# A helical minibinder against a Poribacteria sorting domain protein

The surface this binder covers is a patch of beta strands with a short loop beside it. It belongs to the secretion system C-terminal sorting domain-containing protein of a Poribacteria bacterium.

Target sequence: MSSETVYNYPNPFRSSQGTTFRYVANEEVEEITVQIFNLNGEPIGILRRNGDGDIKWPNPDLNFGLYVYQMEVQLGTGQTRTFQRLLQVE

Starting binder, 70 residues: MKDELRKKVRKLYKKIASKLDPESRKNFRNLFKKLNRKRLHVLAVALREAVTDEKIIEELAKYFKKISSQ

The two are predicted to dock like this:
């Protein structure tokens, strides 16, 4: 265990660049969901993918500033993992 | 559960409060009294990153000032 890695790249990113969300672990992944919030706690987007792999967000059309994303990973075992990271739009 | 999250947010804020301008600190104190669970979660994430990154402190200060102007 240990090094489940959740991140997005680029970060910071310009909206015109977009960003890519990645989950890295040595486990079977059934579904990944990324939900994005502004600092007021309002949901502003949601992305989903079946299986493991990158989730691309090519032109989110966001204002400059800080956001938070929550990644939920549903594993083949039925277990769910949840992560929260800072998203920086420049 | 909400109380534990509020304690976490307060602890994180105290680590960076000295690097904020007075207006931002006042606005945070007013905001903190009214935060619901969703906003507490989001702020905890941003504050945690701010502890080790002064650029994030600057962005948080902008956010705190923006809220009060409304």
């Amino acid at each position: 265990m240990s090094s489940e890695t959740v991140y997005n790249y680029p970060n910071p990113f310009r909206s015109s660049q977009g960003t890519t969300f990645r989950y890295v672990a040595n486990e079977e992944v059934e579904e990944i969901t990324v939900q994005i919030f502004n600092l007021n706690g309002e949901p502003i987007g949601i992305l989903r993918r079946n299986g493991d792999g990158d989730i691309k967000w090519p032109n989110p059309d966001l204002n400059f500033g800080l956001y938070v994303y929550q990644m939920e990973v549903q594993l083949g075992t039925g277990q769910t993992r949840t992560f929260q990271r800072l998203l920086q739009v420049e | 559960m909400k109380d534990e999250l509020r304690k976490k947010v307060r602890k994180l804020y105290k680590k960076i409060a000295s690097k904020l301008d007075p207006e931002s600190r006042k606005n945070f104190r007013n905001l903190f009294k009214k935060l619901n669970r969703k906003r507490l979660h989001v702020l905890a994430v941003a504050l945690r990153e701010a502890v080790t990154d002064e650029k994030i402190i600057e962005e948080l200060a902008k956010y705190f000032k923006k809220i009060s102007s409304q």

The target's strands present Phe37, Leu66, Val68, Gln84, Arg85, Leu86 and Gln88, and its loop supplies Leu39, Asn40 and Gly41. The binder lays helices 3 and 4 across them. All structures and outcomes here come from computational prediction, not measurement. Each design edits the running best, and its edits carry forward only if the prediction improves.

## The two helices over the strands

The first design is H41M+Y63H. Binder His41 only grazes target Gln84, while binder Tyr63 rests on target Leu39 and hydrogen-bonds to its backbone and to Asn40. With these edits the binder is predicted to bind more tightly, and both are kept. Met41 packs against target Phe37 and Gln84, and His63 stays on Leu39 without the hydrogen bonds. A flexible, nonpolar methionine plausibly suits the phenyl ring, though either edit could be responsible.

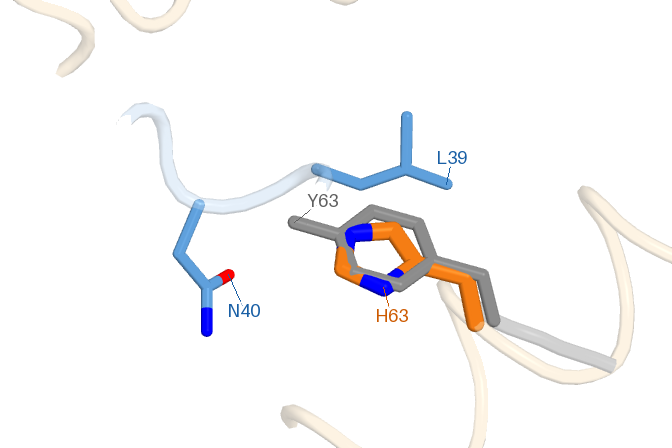
Y63H beside target Leu39 and Asn40, with the old side chain gray, the new one orange and target residues blue. Dashes in these pictures mark polar contacts in a single prediction; a bond that most other predictions lack is treated as absent in the text.

E59Q+L60R changes two helix 4 residues that lie against target Leu66. Predicted binding goes sharply downward. No reliable pose emerges, so I can only suspect the cost of pressing a charged arginine onto a leucine.

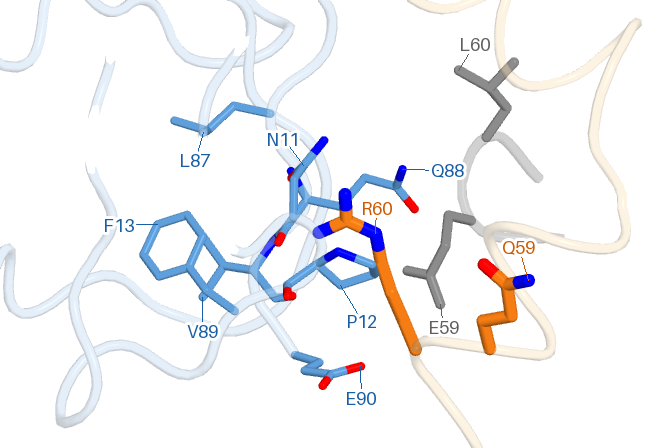
E59Q+L60R laid onto the earlier pose, near target Phe13, Leu87, Gln88 and Glu90.

In A46Q+L60V, binder Ala46 starts out brushing target Leu39 and Leu86, and binder Leu60 meets target Leu66. The pair probably leaves binding much weaker, by the prediction. The binder cannot be placed with confidence. Glutamine may crowd a nonpolar spot, or valine may fall short of Leu66.

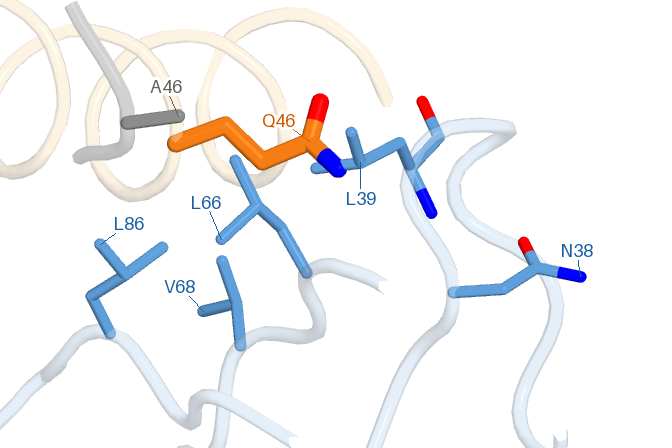
A46Q laid onto the earlier pose, among target Leu39, Leu66, Val68 and Leu86.

## Around target Phe37 and Gly41

K38N+L40A replaces binder Lys38, which lies on target Phe37 and Gly41, and Leu40, which has no lasting target contact. Predicted binding is better than that of the running best, so both edits carry forward. Binder Asn38 hydrogen-bonds to the Gly41 backbone, while Ala40 stays off the target. A short amide meeting exposed backbone is an attractive explanation, but it is not tested alone.

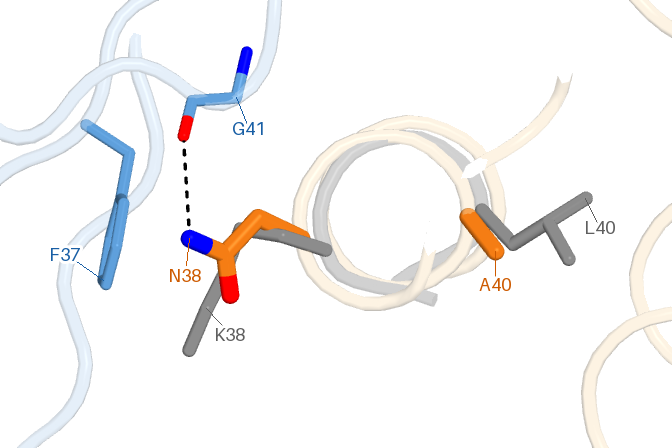
K38N+L40A with target Phe37 and Gly41.

N38Y+I56L exchanges that hydrogen-bonding asparagine along with binder Ile56, which spans target Leu66 and Leu86. This binder is predicted to hold far more loosely. Tyr38 covers target Phe37 and Gly41 without the hydrogen bond, and Leu56 reaches only Leu86. Either loss could matter.

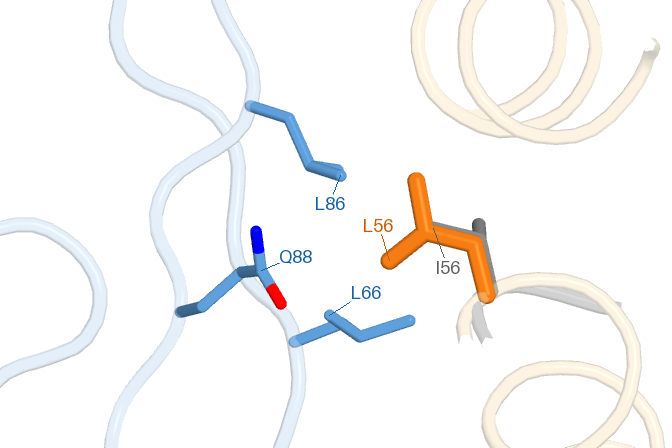
I56L with target Leu66, Leu86 and Gln88.

## The ridge of target Leu66, Val68 and Leu86

V42Y+I56V alters Ile56 on its two leucines and binder Val42, which nestles among target Phe37, Leu39, Gly41 and Val68. The computed direction is steeply downward. There is no dependable pose to read, but tyrosine may fit the niche poorly, and valine offers less surface than isoleucine.

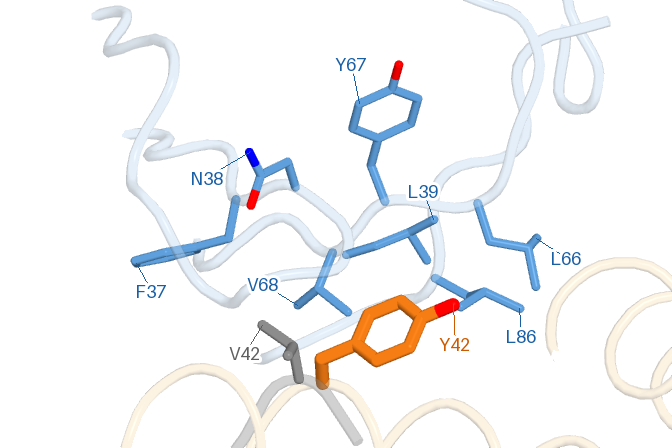
V42Y with target Phe37, Leu39, Leu66 and Val68.

E49H+I56E edits two binder residues that share target Leu86. The binder is expected to bind much less tightly. His49 keeps that contact, but Glu56 only skims target Leu86 and Gln88, suggesting that a carboxylate is a poor cover for the leucines.

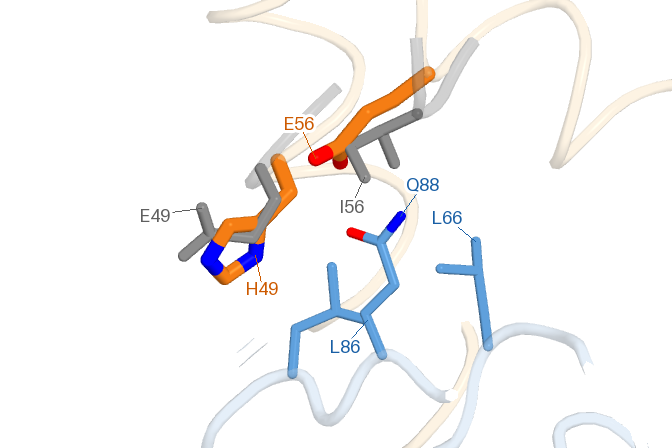
E49H+I56E with target Leu66, Leu86 and Gln88.

Next is V45Y+H63F. Binder Val45 touches target Val68, Gln84, Arg85 and Leu86, and binder His63 touches target Leu39. Modelled binding is far worse than that of the running best. Tyr45 hydrogen-bonds to Gln84 but gives up its other partners, and binder Met41 loses Gln84. Phe63 lies on target Leu39 and Asn40. The tyrosine is probably too long for the valine's seat.

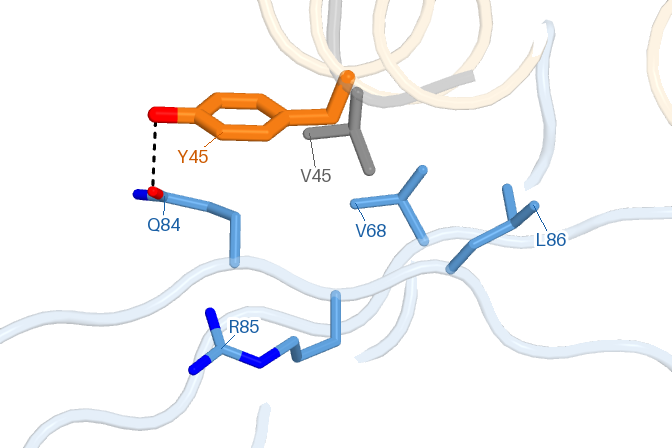
V45Y with target Val68, Gln84, Arg85 and Leu86.

M41F+V42A changes binder neighbours that both contact target Phe37 and Val68. The prediction is a much looser complex. Phe41 retains methionine's partners, but Ala42 holds only target Leu39, and binder Asn38 loses its hydrogen bond. Alanine seems to leave the niche underfilled.

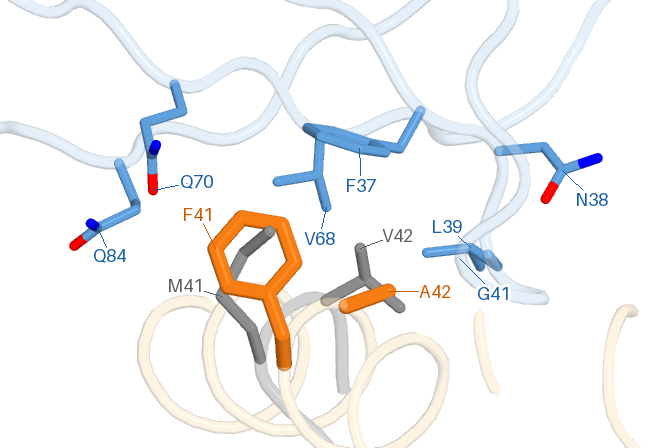
M41F+V42A with target Phe37, Leu39, Gly41, Val68 and Gln84.

R39Y+V45A replaces binder Arg39, hydrogen-bonded to the backbone of target Asn40, and Val45 on the strands. Predicted affinity falls a long way, with no trustworthy pose. Tyrosine may not reproduce arginine's bond, and alanine would cover less of target Val68 and Leu86.

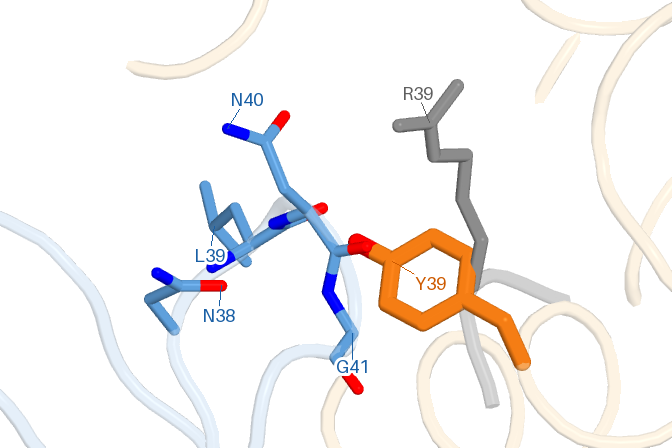
R39Y laid onto the earlier pose, beside target Leu39, Asn40 and Gly41.

V45N+E59I takes the same valine together with binder Glu59, which leans on target Leu66. The computed result is probably a far weaker grip. The binder's position is uncertain, but burying a polar amide against nonpolar side chains would be costly.

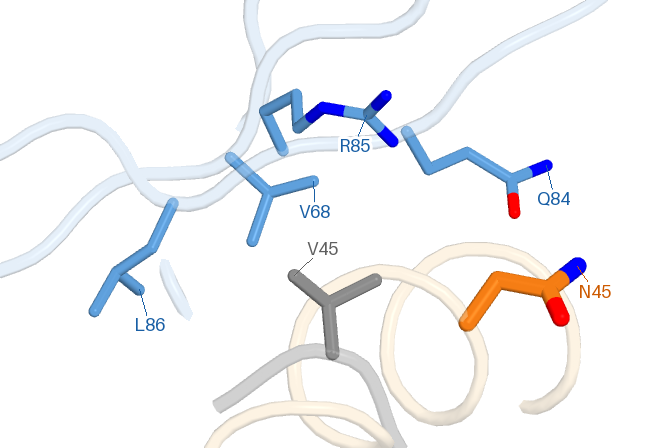
V45N laid onto the earlier pose, with target Val68, Gln84, Arg85 and Leu86.

## Between the strands and target Leu39

In M41L+H63S, binder Met41 begins on target Phe37, Val68 and Gln84, and His63 on target Leu39. Predicted binding is worse than that of the running best. Leu41 makes no persistent contact and Ser63 hardly reaches Leu39, although binder Ile67 picks up target Asn40. Both replacements may lack reach.

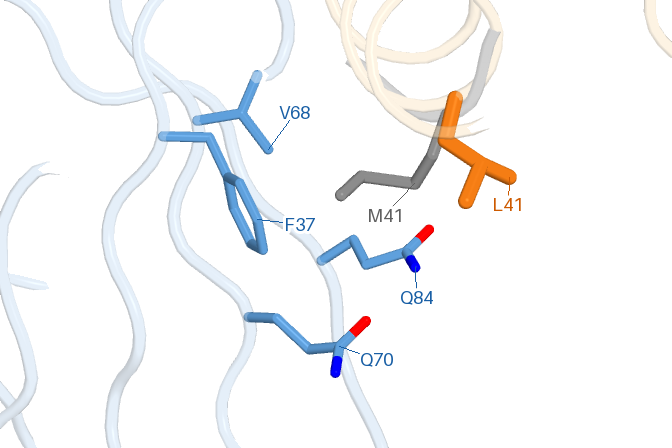
M41L with target Phe37, Val68, Gln70 and Gln84.

V42Y+I56W enlarges binder Val42, in its niche by the loop, and Ile56, over target Leu66 and Leu86. The binder is modelled as binding far more loosely. Both rings keep the old partners, and Trp56 adds target Gln88, but binder Asn38 leaves target Gly41 and binder Met41 leaves target Phe37. The added bulk may lever those neighbours away.

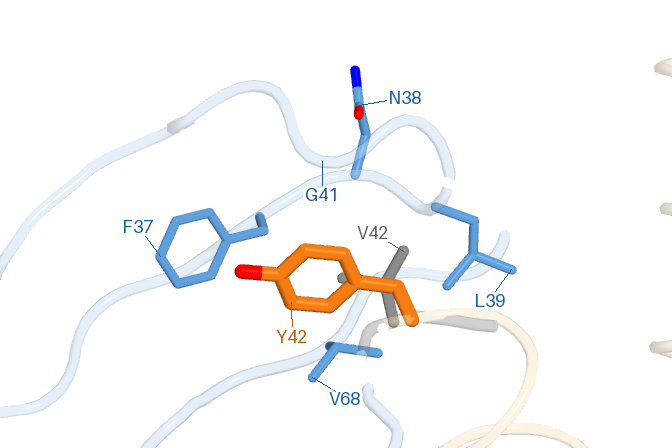
V42Y with target Phe37, Leu39, Gly41 and Val68.

N38I+A46I swaps binder Asn38, bonded to target Gly41, and Ala46, just within reach of target Leu39 and Leu86. The predicted direction is downward. Ile46 contacts target Leu39, Leu66, Val68 and Leu86, yet binder Val42 and Val45 lose some packing, and Ile38 lies on target Phe37 and Gly41 with no hydrogen bond. The new packing apparently does not repay the losses.

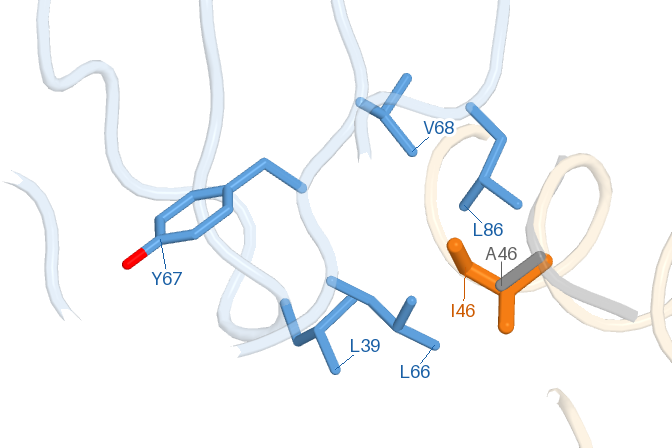
A46I with target Leu39, Leu66, Val68 and Leu86.

A46I+E59Q pairs the same alanine edit with one at binder Glu59, on target Leu66. This is expected to leave the binder much less tightly bound. Gln59 keeps Leu66, but Ile46 now meets only target Leu39. Binder Val42 loses target Phe37 and Gly41, and binder Ile56 loses Leu66, so isoleucine at 46 may act as a wedge.

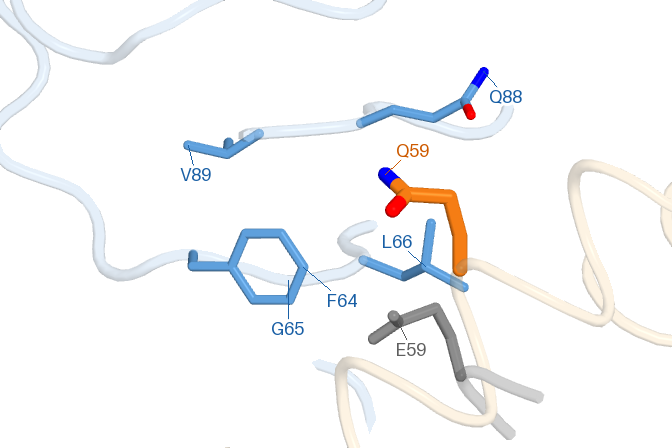
E59Q with target Phe64, Gly65, Leu66 and Gln88.

## The rim at target Asn40

M1S+R39Q changes binder Met1, which has no regular target contact, and Arg39, bonded to the backbone of target Asn40. Computed binding is better than that of the running best, and both edits are kept. Ser1 remains free of the target and Gln39 only brushes target Asn40 and Gly41. The contacts do not explain the gain.

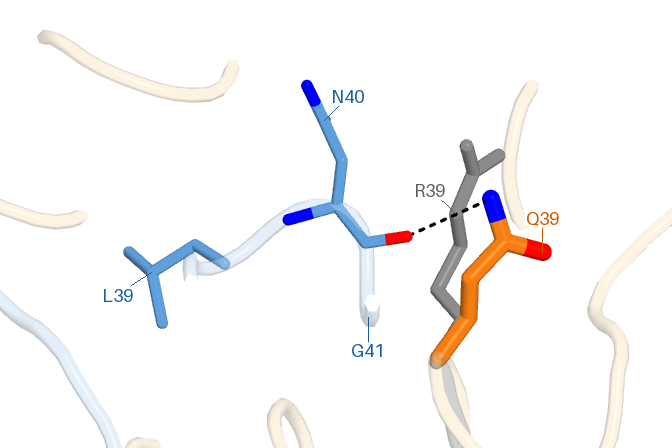
R39Q with target Leu39, Asn40 and Gly41.

Q39L+H63F replaces that lightly engaged glutamine and binder His63, on target Leu39. The binder is predicted to bind much more loosely. The pose shifts, with binder Leu39 on target Asn40 and Phe63 over target Gly65, Leu66 and Gln88. The greasier side chains may favor a different, poorer seating.

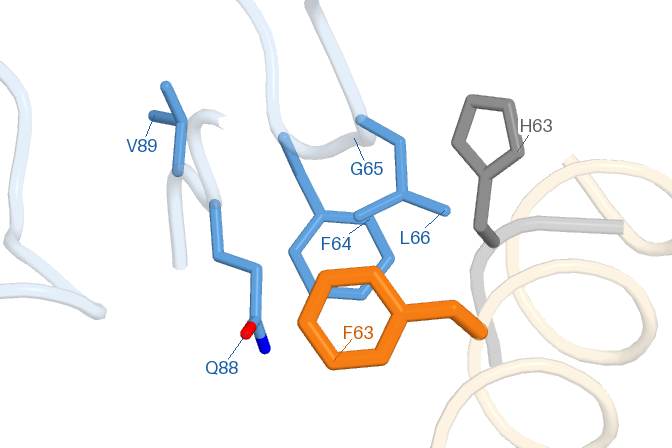
H63F with target Gly65, Leu66 and Gln88, the old binder laid onto the new pose.

## Around target Leu66 and Val68

L60F+H63T edits the binder residues resting on target Leu66 and Leu39, respectively. Predicted binding moves downward. Thr63 keeps Leu39 and hydrogen-bonds to the Leu66 backbone, but Phe60 turns to Leu39 and binder Ile56 also leaves Leu66. Uncovering that leucine may outweigh the new bond.

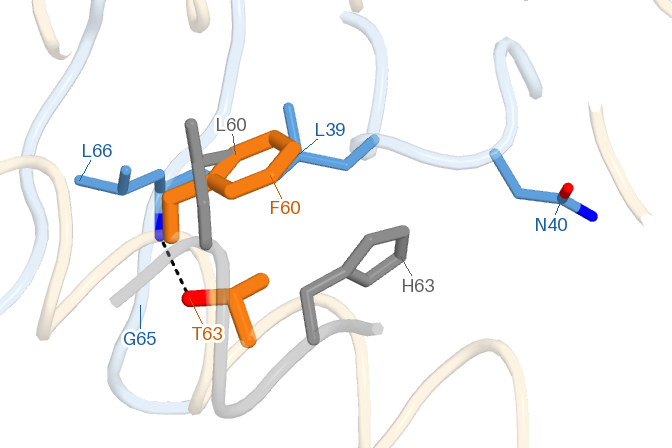
L60F+H63T with target Leu39, Asn40, Gly65 and Leu66.

V45I+L60A changes binder Val45, on target Val68, Gln84, Arg85 and Leu86, and Leu60, on target Leu66. In the prediction, it leaves binding far weaker. Ile45 keeps all of valine's partners, whereas Ala60 scarcely meets Leu66, which makes the truncation my likelier suspect.

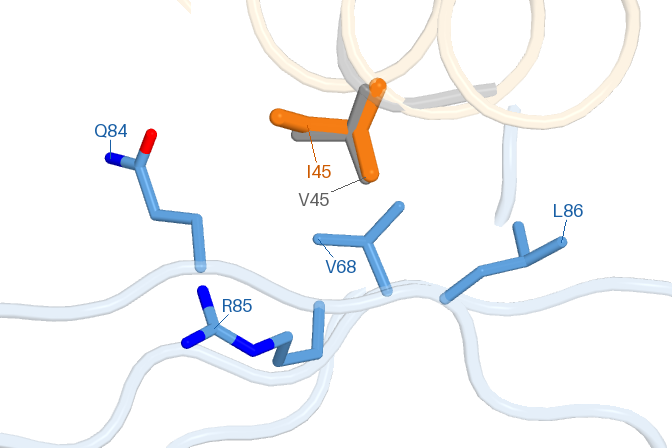
V45I with target Val68, Gln84, Arg85 and Leu86.

## The whole interface

The best design overall carries M1S+K38N+R39Q+L40A+H41M+Y63H. It has a confidently modelled interface and is predicted to bind far better than the start.

Final sequence: SKDELRKKVRKLYKKIASKLDPESRKNFRNLFKKLNRNQAMVLAVALREAVTDEKIIEELAKHFKKISSQ

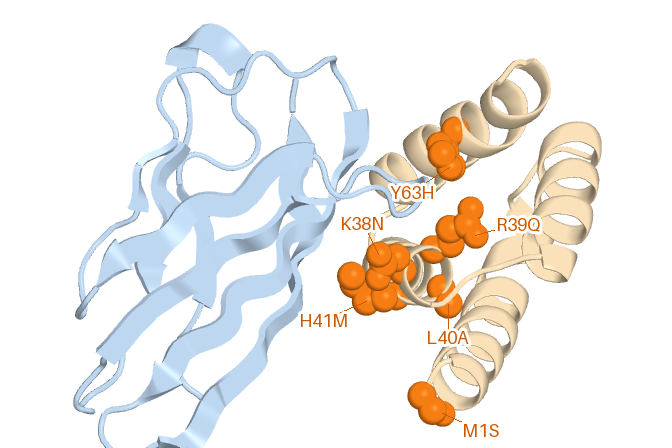
The final complex, with the target pale blue, the binder pale orange and side chains that differ from the start as orange spheres.

The predictions favor closely fitted aliphatic side chains over the target's Phe37, Leu39, Leu66, Val68 and Leu86. On the binder, that means flexible Met41 and compact Val42 and Val45 in helix 3, a small Ala46 beside them, and Ile56 and Leu60 in helix 4. At the edges they favor binder Asn38 bonded to the backbone of target Gly41, His63 on target Leu39, and a lightly engaged, polar Gln39. Binder Glu49 and Glu59 remain against target Leu86 and Leu66.

Because the edits come in pairs, each single preference is an inference. With that caution, the predictions argue against charged or polar groups in the nonpolar centre, aromatic rings at binder positions 42, 45, 56 and 60, extra bulk at 46, and trimming 42, 45 or 60 to alanine. Added contacts tend not to help when neighbouring residues lose their own.